Designing a minibinder against a Pedobacter DUF2384 protein

The target is a DUF2384 domain-containing protein from Pedobacter.

Target sequence: MKKKVDDLKNAEEPVVTYGVINETLMAAMMGNQHSSPSDFDLIALARKGIPKKSLTALGKQISLTMEEIASILHISDRTLQRYTQDTLVKTEYADRAIALAKLYERGIEVLGTTKAFNSWIRHPNKALNNETPLNLLDTGIGFEMVLQVLGRIEYGVFS

Starting binder: HISEEERLRRLQEKLGRKQRAMTPEREKRFLELMEKESGGNLAEFELLKRIFFALKNGKQVSPEEFAAFTSFVASFSEKRAIMRAAN

The two are predicted to dock like this:
């Protein structure tokens, strides 16, 4: 009985993925992390701030230009260009960068691959009044709409 | 722990199994809805139809094609038709 239960625990483990947040935003803060950060870990990260080099790394990982990231974060291109690589962006910008990384992890989970999600986010979407999902990420309402569409894909297609 | 490529393959096989489980009548209806929702865009409809049958036959499509198909189909699933009527 006990041996059978232990075998079942060993036989199936939910995918604990090394995600966008762990690879780019938490690296300076947490190092070698074995599990996804908690929401409280992410709150702490937002309050500490995120160095510009982590935004650069995020952009490369999720295939967004720094101009696109600046637009989503509501920071001017010129301001961001003046930062050194070690400059910490303010909490409101860090919060939006974390939300963007969470969106990308969610989208990759729903669509299967980074490549699939990157294609989807740049393509006009009928559910979004033929806007691209990417163009809607500069507002909190648009951000929520994009998350809702991802939920519809997950529950409407794969359930 | 599985790779992104294996994850995508499993999602595509899952969808292919659902398509193979359709009755002929349900498949016909699905293709008619897909044509209608393409709005006369023949190239879009032909691409989506090609993806549908590739998946049904157990074949893989590109990540981009898969994302386009699943996003399109989500707009007219039975669950989403019910949600749409609530507006």
């Amino acid at each position: 009985m006990k041996k059978k239960v232990d075998d079942l625990k060993n036989a199936e483990e939910p995918v604990v993925t090394y995600g966008v947040i762990n690879e780019t935003l938490m690296a300076a803060m947490m190092g070698n992390q074995h599990s996804s950060p908690s929401d409280f870990d992410l709150i702490a990260l937002a309050r500490k701030g995120i160095p510009k080099k982590s935004l650069t790394a995020l952009g490369k990982q999720i295939s967004l230009t720094m101009e696109e990231i600046a637009s989503i974060l509501h920071i001017s291109d010129r301001t961001l260009q003046r930062y050194t690589q070690d400059t910490l962006v303010k909490t409101e910008y860090a919060d939006r960068a974390i939300a963007l990384a969470k969106l990308y992890e969610r989208g990759i989970e729903v669509l299967g691959t980074t490549k699939a999600f990157n294609s989807w986010i740049r393509h006009p979407n009928k559910a979004l009044n033929n806007e691209t999902p990417l163009n809607l990420l500069d507002t909190g309402i648009g951000f929520e709409m994009v998350l809702q569409v991802l939920g519809r894909i997950e529950y409407g297609v794969f359930s | 722990h599985i790779s992104e490529e294996e994850r995508l393959r499993r999602l595509q096989e899952k969808l292919g199994r659902k398509q193979r489980a359709m009755t002929p009548e349900r498949e016909k209806r699905f293709l008619e809805l897909m044509e209608k929702e393409s709005g006369g865009n023949l190239a879009e409809f032909e691409l989506l139809k090609r993806i549908f049958f590739a998946l049904k036959n157990g074949k893989q499509v590109s990540p981009e094609e898969f994302a386009a198909f699943t996003s399109f189909v989500a707009s007219f699933s039975e669950k989403r038709a019910i949600m749409r009527a609530a507006n």

Every complex described here is a computed model, and every binding outcome is a prediction drawn from such models, not a measurement.

The first round makes p.Leu11Lys in helix 1 of the binder, and the modelled interaction gets stronger. The leucine rests against target Phe158. Lysine keeps that contact, reaches target Val110 and Gly112, and hydrogen-bonds to the backbone of target Glu109. Its longer side chain probably helps by combining nonpolar packing with a polar tip. This becomes the working design.

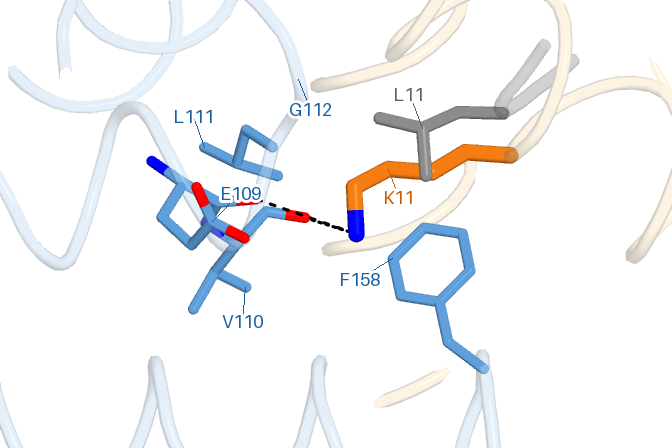
The p.Leu11Lys site, with the old side chain in gray, the new one in orange and target residues, including Glu109 and Phe158, in blue. Dashes in these pictures mark polar contacts in a single prediction; a bond that most other predictions lack is treated as absent in the text.

Next, p.Ala74Gly in helix 4 makes the modelled interaction much weaker. The alanine sits against target Arg152 and Ile153, while the glycine variant cannot be placed reliably on the target. Removing the methyl group may cost both packing and helix stability.

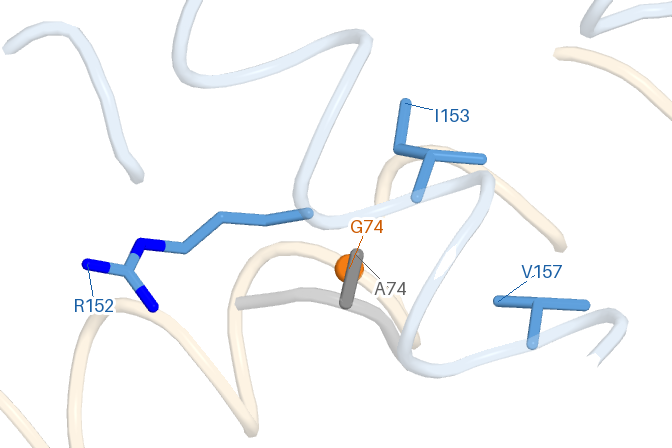
The p.Ala74Gly site beside target Arg152, Ile153 and Val157.

With p.Leu15Phe/p.Ala67Ser/p.Phe72Arg/p.Ala74Arg, the predicted interaction weakens sharply. In the working design, Leu15 in helix 1 contacts target Val157. In helix 4, Ala67 meets target Leu111 and Ala116, Phe72 grazes target Lys126, and Ala74 lies against target Arg152 and Ile153. The variant has no dependable binding arrangement. Placing arginines near positive target residues could be unfavorable, but the four changes cannot be separated.

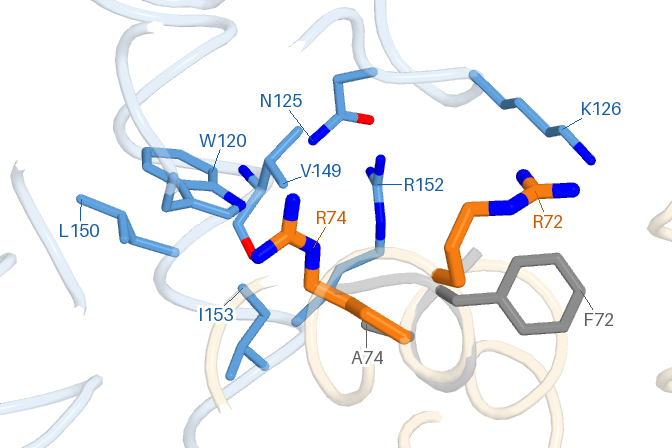
The p.Phe72Arg/p.Ala74Arg changes laid onto the earlier pose, with target Lys126, Arg152 and Ile153.

The loop change p.Arg84Val gives a weaker modelled interaction. Neither side chain holds a consistent contact with the target, yet the binder shifts and its Arg7 loses a salt bridge to target Glu109. The effect seems indirect, and the contacts at position 84 do not explain it.

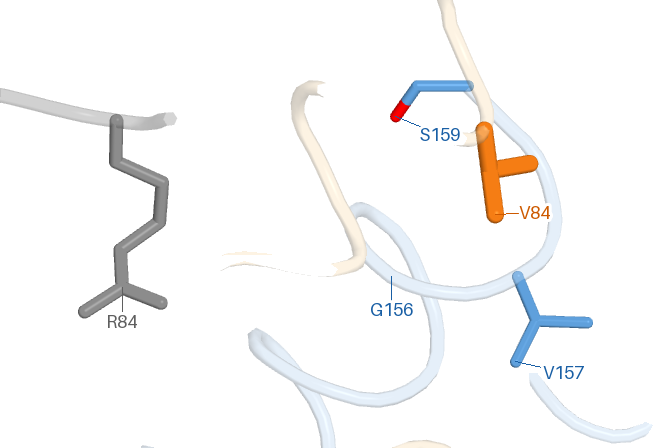
The p.Arg84Val site, with the old binder laid onto the new pose, near target Gly156, Val157 and Ser159.

Back in helix 1, p.Glu4Leu greatly weakens the modelled interaction. The glutamate lies against target Thr113 and Thr114 and hydrogen-bonds to both the backbone and side chain of Thr114. A leucine side chain cannot form those bonds, which may be why no convincing complex emerges.

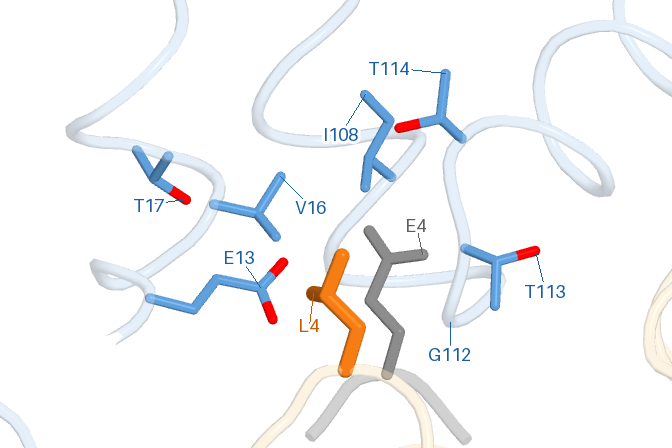
The p.Glu4Leu site with target Gly112, Thr113 and Thr114.

One helical turn along, p.Leu8Asn leaves the predicted interaction much weaker. Asparagine keeps the leucine's contact with target Thr113 and adds a hydrogen bond to the backbone of target Leu111. However, binder Arg7 loses its salt bridge to target Glu109 and its packing against Gly112, and binder Pro63 loses contact with target Lys115. The new bond apparently does not repay those losses.

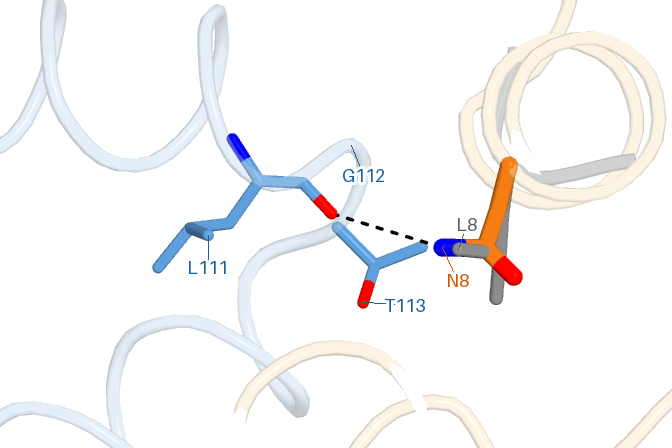
The p.Leu8Asn site with target Leu111, Gly112 and Thr113.

The change p.Ser71Glu in helix 4 produces a far weaker modelled interaction. Serine hydrogen-bonds to target Trp120 and Asn125, whereas the glutamate variant's placement is uncertain. A longer, charged side chain probably fits poorly where a small hydroxyl meets these partners.

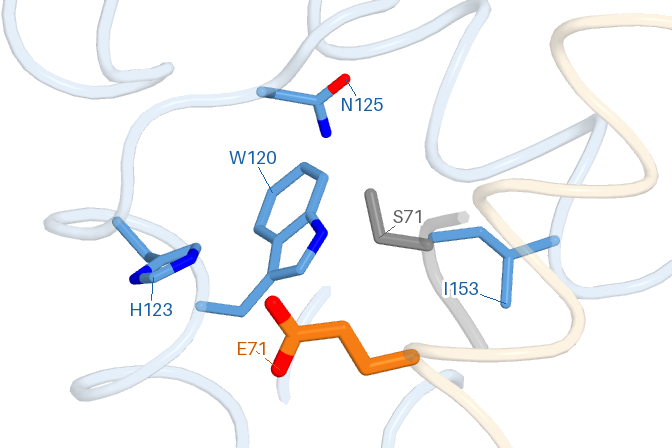
The p.Ser71Glu site among target Trp120, His123, Asn125 and Ile153.

With p.Glu4Pro, the modelled interaction gets much weaker, and no reliable complex is predicted. Proline might disturb helix 1, but it shares a simpler shortcoming with leucine here: neither side chain can reproduce the glutamate's hydrogen bonds to target Thr114.

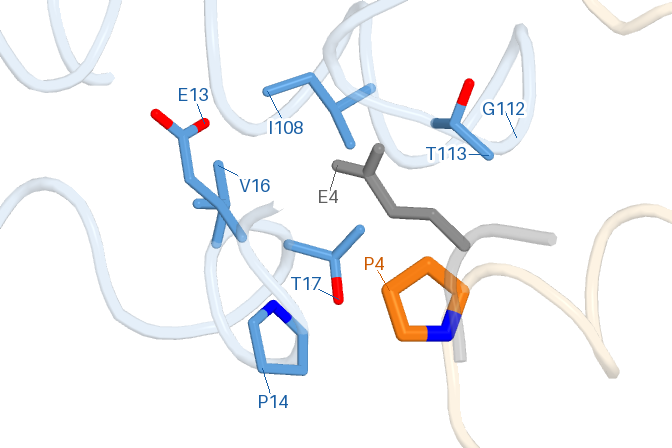
The p.Glu4Pro site with target Ile108, Gly112 and Thr113.

Also in helix 1, p.Arg7Gly weakens the predicted interaction by a large margin. In the working design, the arginine lies against target Glu109 and Gly112, forming a salt bridge with the first and a hydrogen bond to the backbone of the second. Glycine removes that side chain and may loosen the helix, either of which could explain the poorly defined complex.

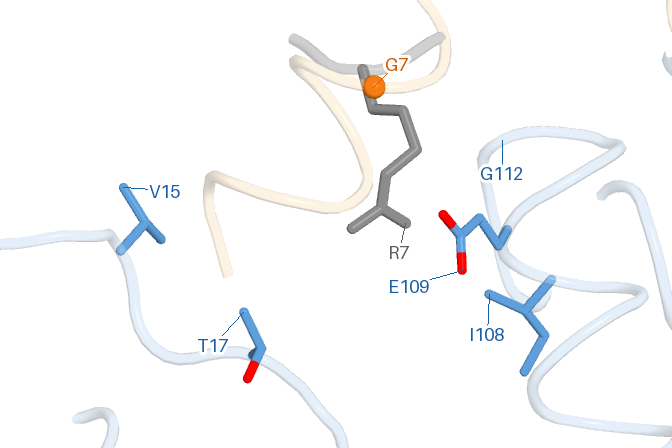
The p.Arg7Gly site with target Ile108, Glu109 and Gly112.

The following round tries p.Ser71Gly, and the modelled interaction is far weaker. The binder has no trustworthy placement once the hydroxyl that bonds to target Trp120 and Asn125 is gone. Together with the glutamate result, this suggests that the position needs both compactness and hydrogen bonding.

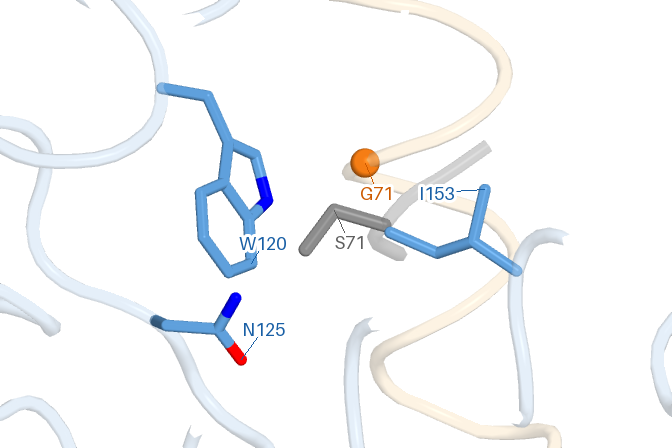
The p.Ser71Gly site with target Trp120, Asn125 and Ile153.

For p.Ala74Thr, the prediction is a much weaker interaction. The alanine's fit against target Arg152 and Ile153 gives way to an uncertain complex. Threonine is larger and branched, and like glycine it suits a helix less well than alanine does. Either a tight space or a need for a firm helix could account for both results.

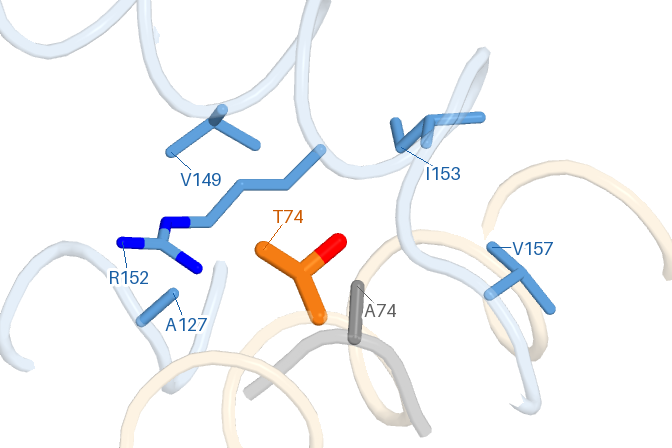
The p.Ala74Thr site with target Val149, Arg152 and Ile153.

Elsewhere in helix 4, p.Ala68Phe strengthens the modelled interaction. Alanine has no lasting target contact here, while phenylalanine just reaches target His123. The ring may extend the edge of the interface, although such a light touch is only a partial explanation. The working design now carries Lys11 and Phe68.

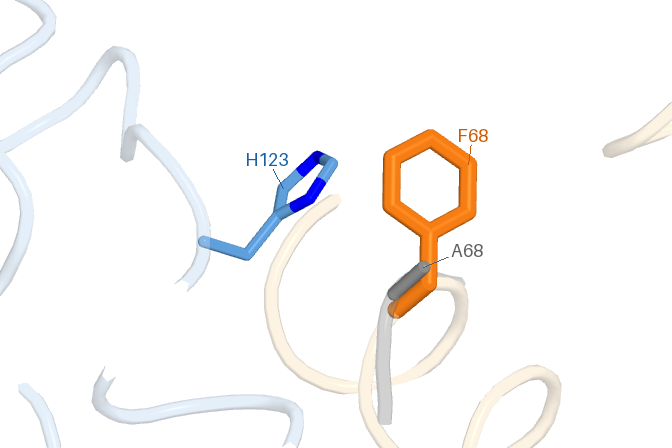
The p.Ala68Phe site beside target His123.

Combining p.Glu64Gln/p.Val73Ala/p.Ala74Glu/p.Arg80Lys makes the modelled interaction far weaker. Beforehand, binder Glu64, Val73 and Ala74 in helix 4 contact target Ser119, Val157 and Ile153 respectively, and Arg80 in helix 5 brushes target Gly156. Afterward, the binder cannot be positioned with any confidence. Replacing Ala74 is a reasonable suspect given the earlier rounds, but this one does not isolate it.

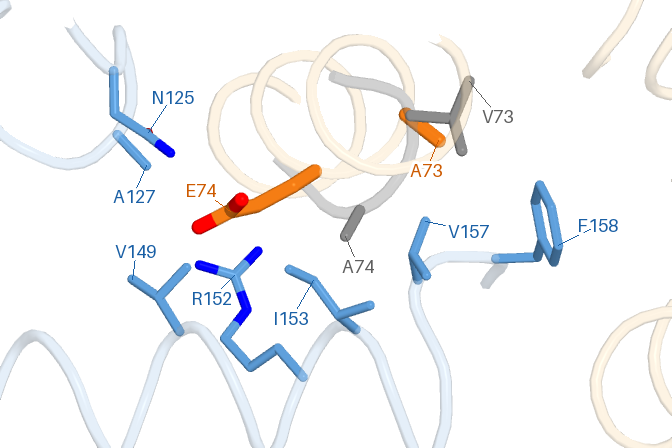
The p.Val73Ala/p.Ala74Glu changes with target Arg152, Ile153, Val157 and Phe158.

Combining p.Lys11Met/p.Glu37Tyr/p.Pro63Asp/p.Thr70Val yields a stronger predicted interaction. At binder position 11, lysine's hydrogen bonds to the backbone of target Glu109 and Val110 are lost, while methionine keeps the contact with target Gly112 and adds Leu111 and Phe158. In helix 4, Asp63 retains the proline's contacts with target Lys115 and Ala116 and gains a hydrogen bond to target Thr113. Binder Val70 settles against target Ile153, Val157 and Phe158, a nonpolar patch that threonine only skims and that plausibly prefers a methyl to a hydroxyl.

There are apparent costs too. Binder Glu37 in helix 2 has a backbone hydrogen bond to target Lys126, which Tyr37 only grazes. Binder Glu4 and Ala67 lose their packing against target Thr114 and Leu111 respectively, and binder Arg80 approaches the like-charged target Arg152. No single change can take the credit, and all four enter the working design.

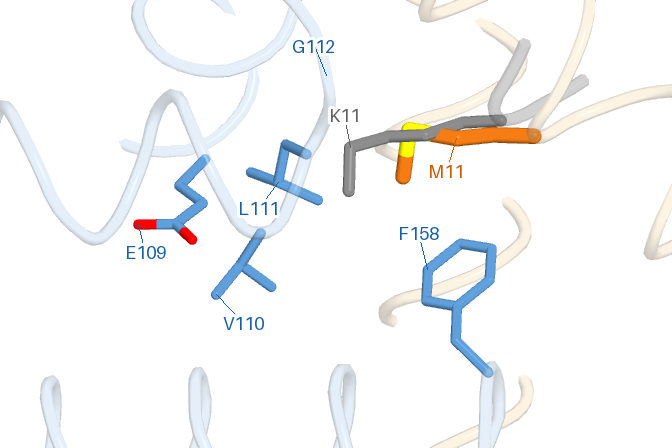
The p.Lys11Met site with target Glu109, Val110, Leu111, Gly112 and Phe158.

With p.Met11Leu/p.Glu46Arg/p.Gln60Met/p.Arg84Met, the modelled interaction becomes much weaker. Binder Met11 starts out against target Leu111, Gly112 and Phe158. Binder Glu46 in helix 3 and Gln60 in a loop have no persistent target contacts, and binder Arg84 lightly touches target Tyr155, Gly156 and Ser159. The variant gives no reliable complex to compare. Since the starting design accommodates leucine at position 11, the cause remains unclear.

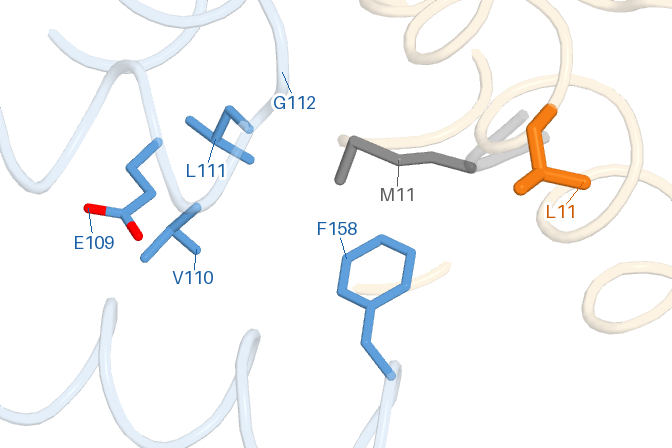
The p.Met11Leu change laid onto the earlier pose, with target Leu111, Gly112 and Phe158.

The best design overall carries p.Leu11Met/p.Glu37Tyr/p.Pro63Asp/p.Ala68Phe/p.Thr70Val. Its modelled interaction is far stronger than that of the starting binder, and its interface is predicted with confidence.

Final binder: HISEEERLRRMQEKLGRKQRAMTPEREKRFLELMEKYSGGNLAEFELLKRIFFALKNGKQVSDEEFAFFVSFVASFSEKRAIMRAAN

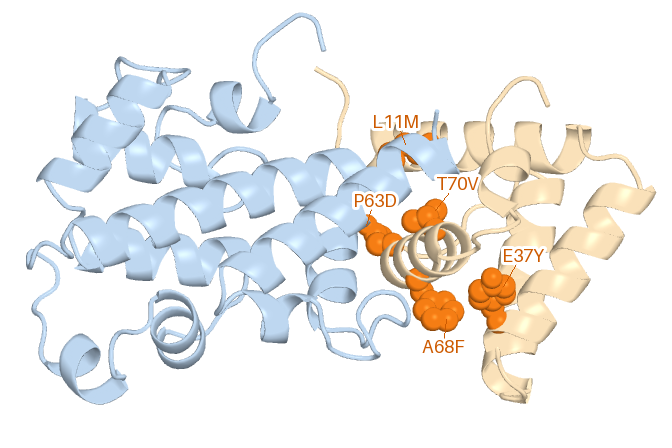
The whole final complex, with the target in pale blue, the binder in pale orange and the side chains that differ from the start as orange spheres.

For this target, the predictions favor an interface carried by binder helices 1 and 4. In helix 1, they favor Glu4 for hydrogen bonds to target Thr114, Arg7 for reaching the backbone of target Gly112, and nonpolar Leu8 against target Thr113. Binder position 11 does well with a long, flexible side chain, either lysine or, alongside its accompanying changes, methionine. Binder Lys14 and Lys18 bond to the target's C-terminal backbone, and Glu44 in helix 3 pairs with target Lys126, though no round tests these three.

In helix 4, the predictions favor a small hydroxyl at position 71, facing target Trp120 and Asn125, and alanine at 74, against target Arg152 and Ile153. An aromatic ring at 68 helps near target His123, while Asp63 and nonpolar Val70 are supported as part of a combination. The models argue against glycine at binder positions 7, 71 and 74, larger side chains at 71 and 74, stripping the polar group from Glu4, and putting asparagine at 8. They also urge care with binder Arg84, despite how little of the target it touches.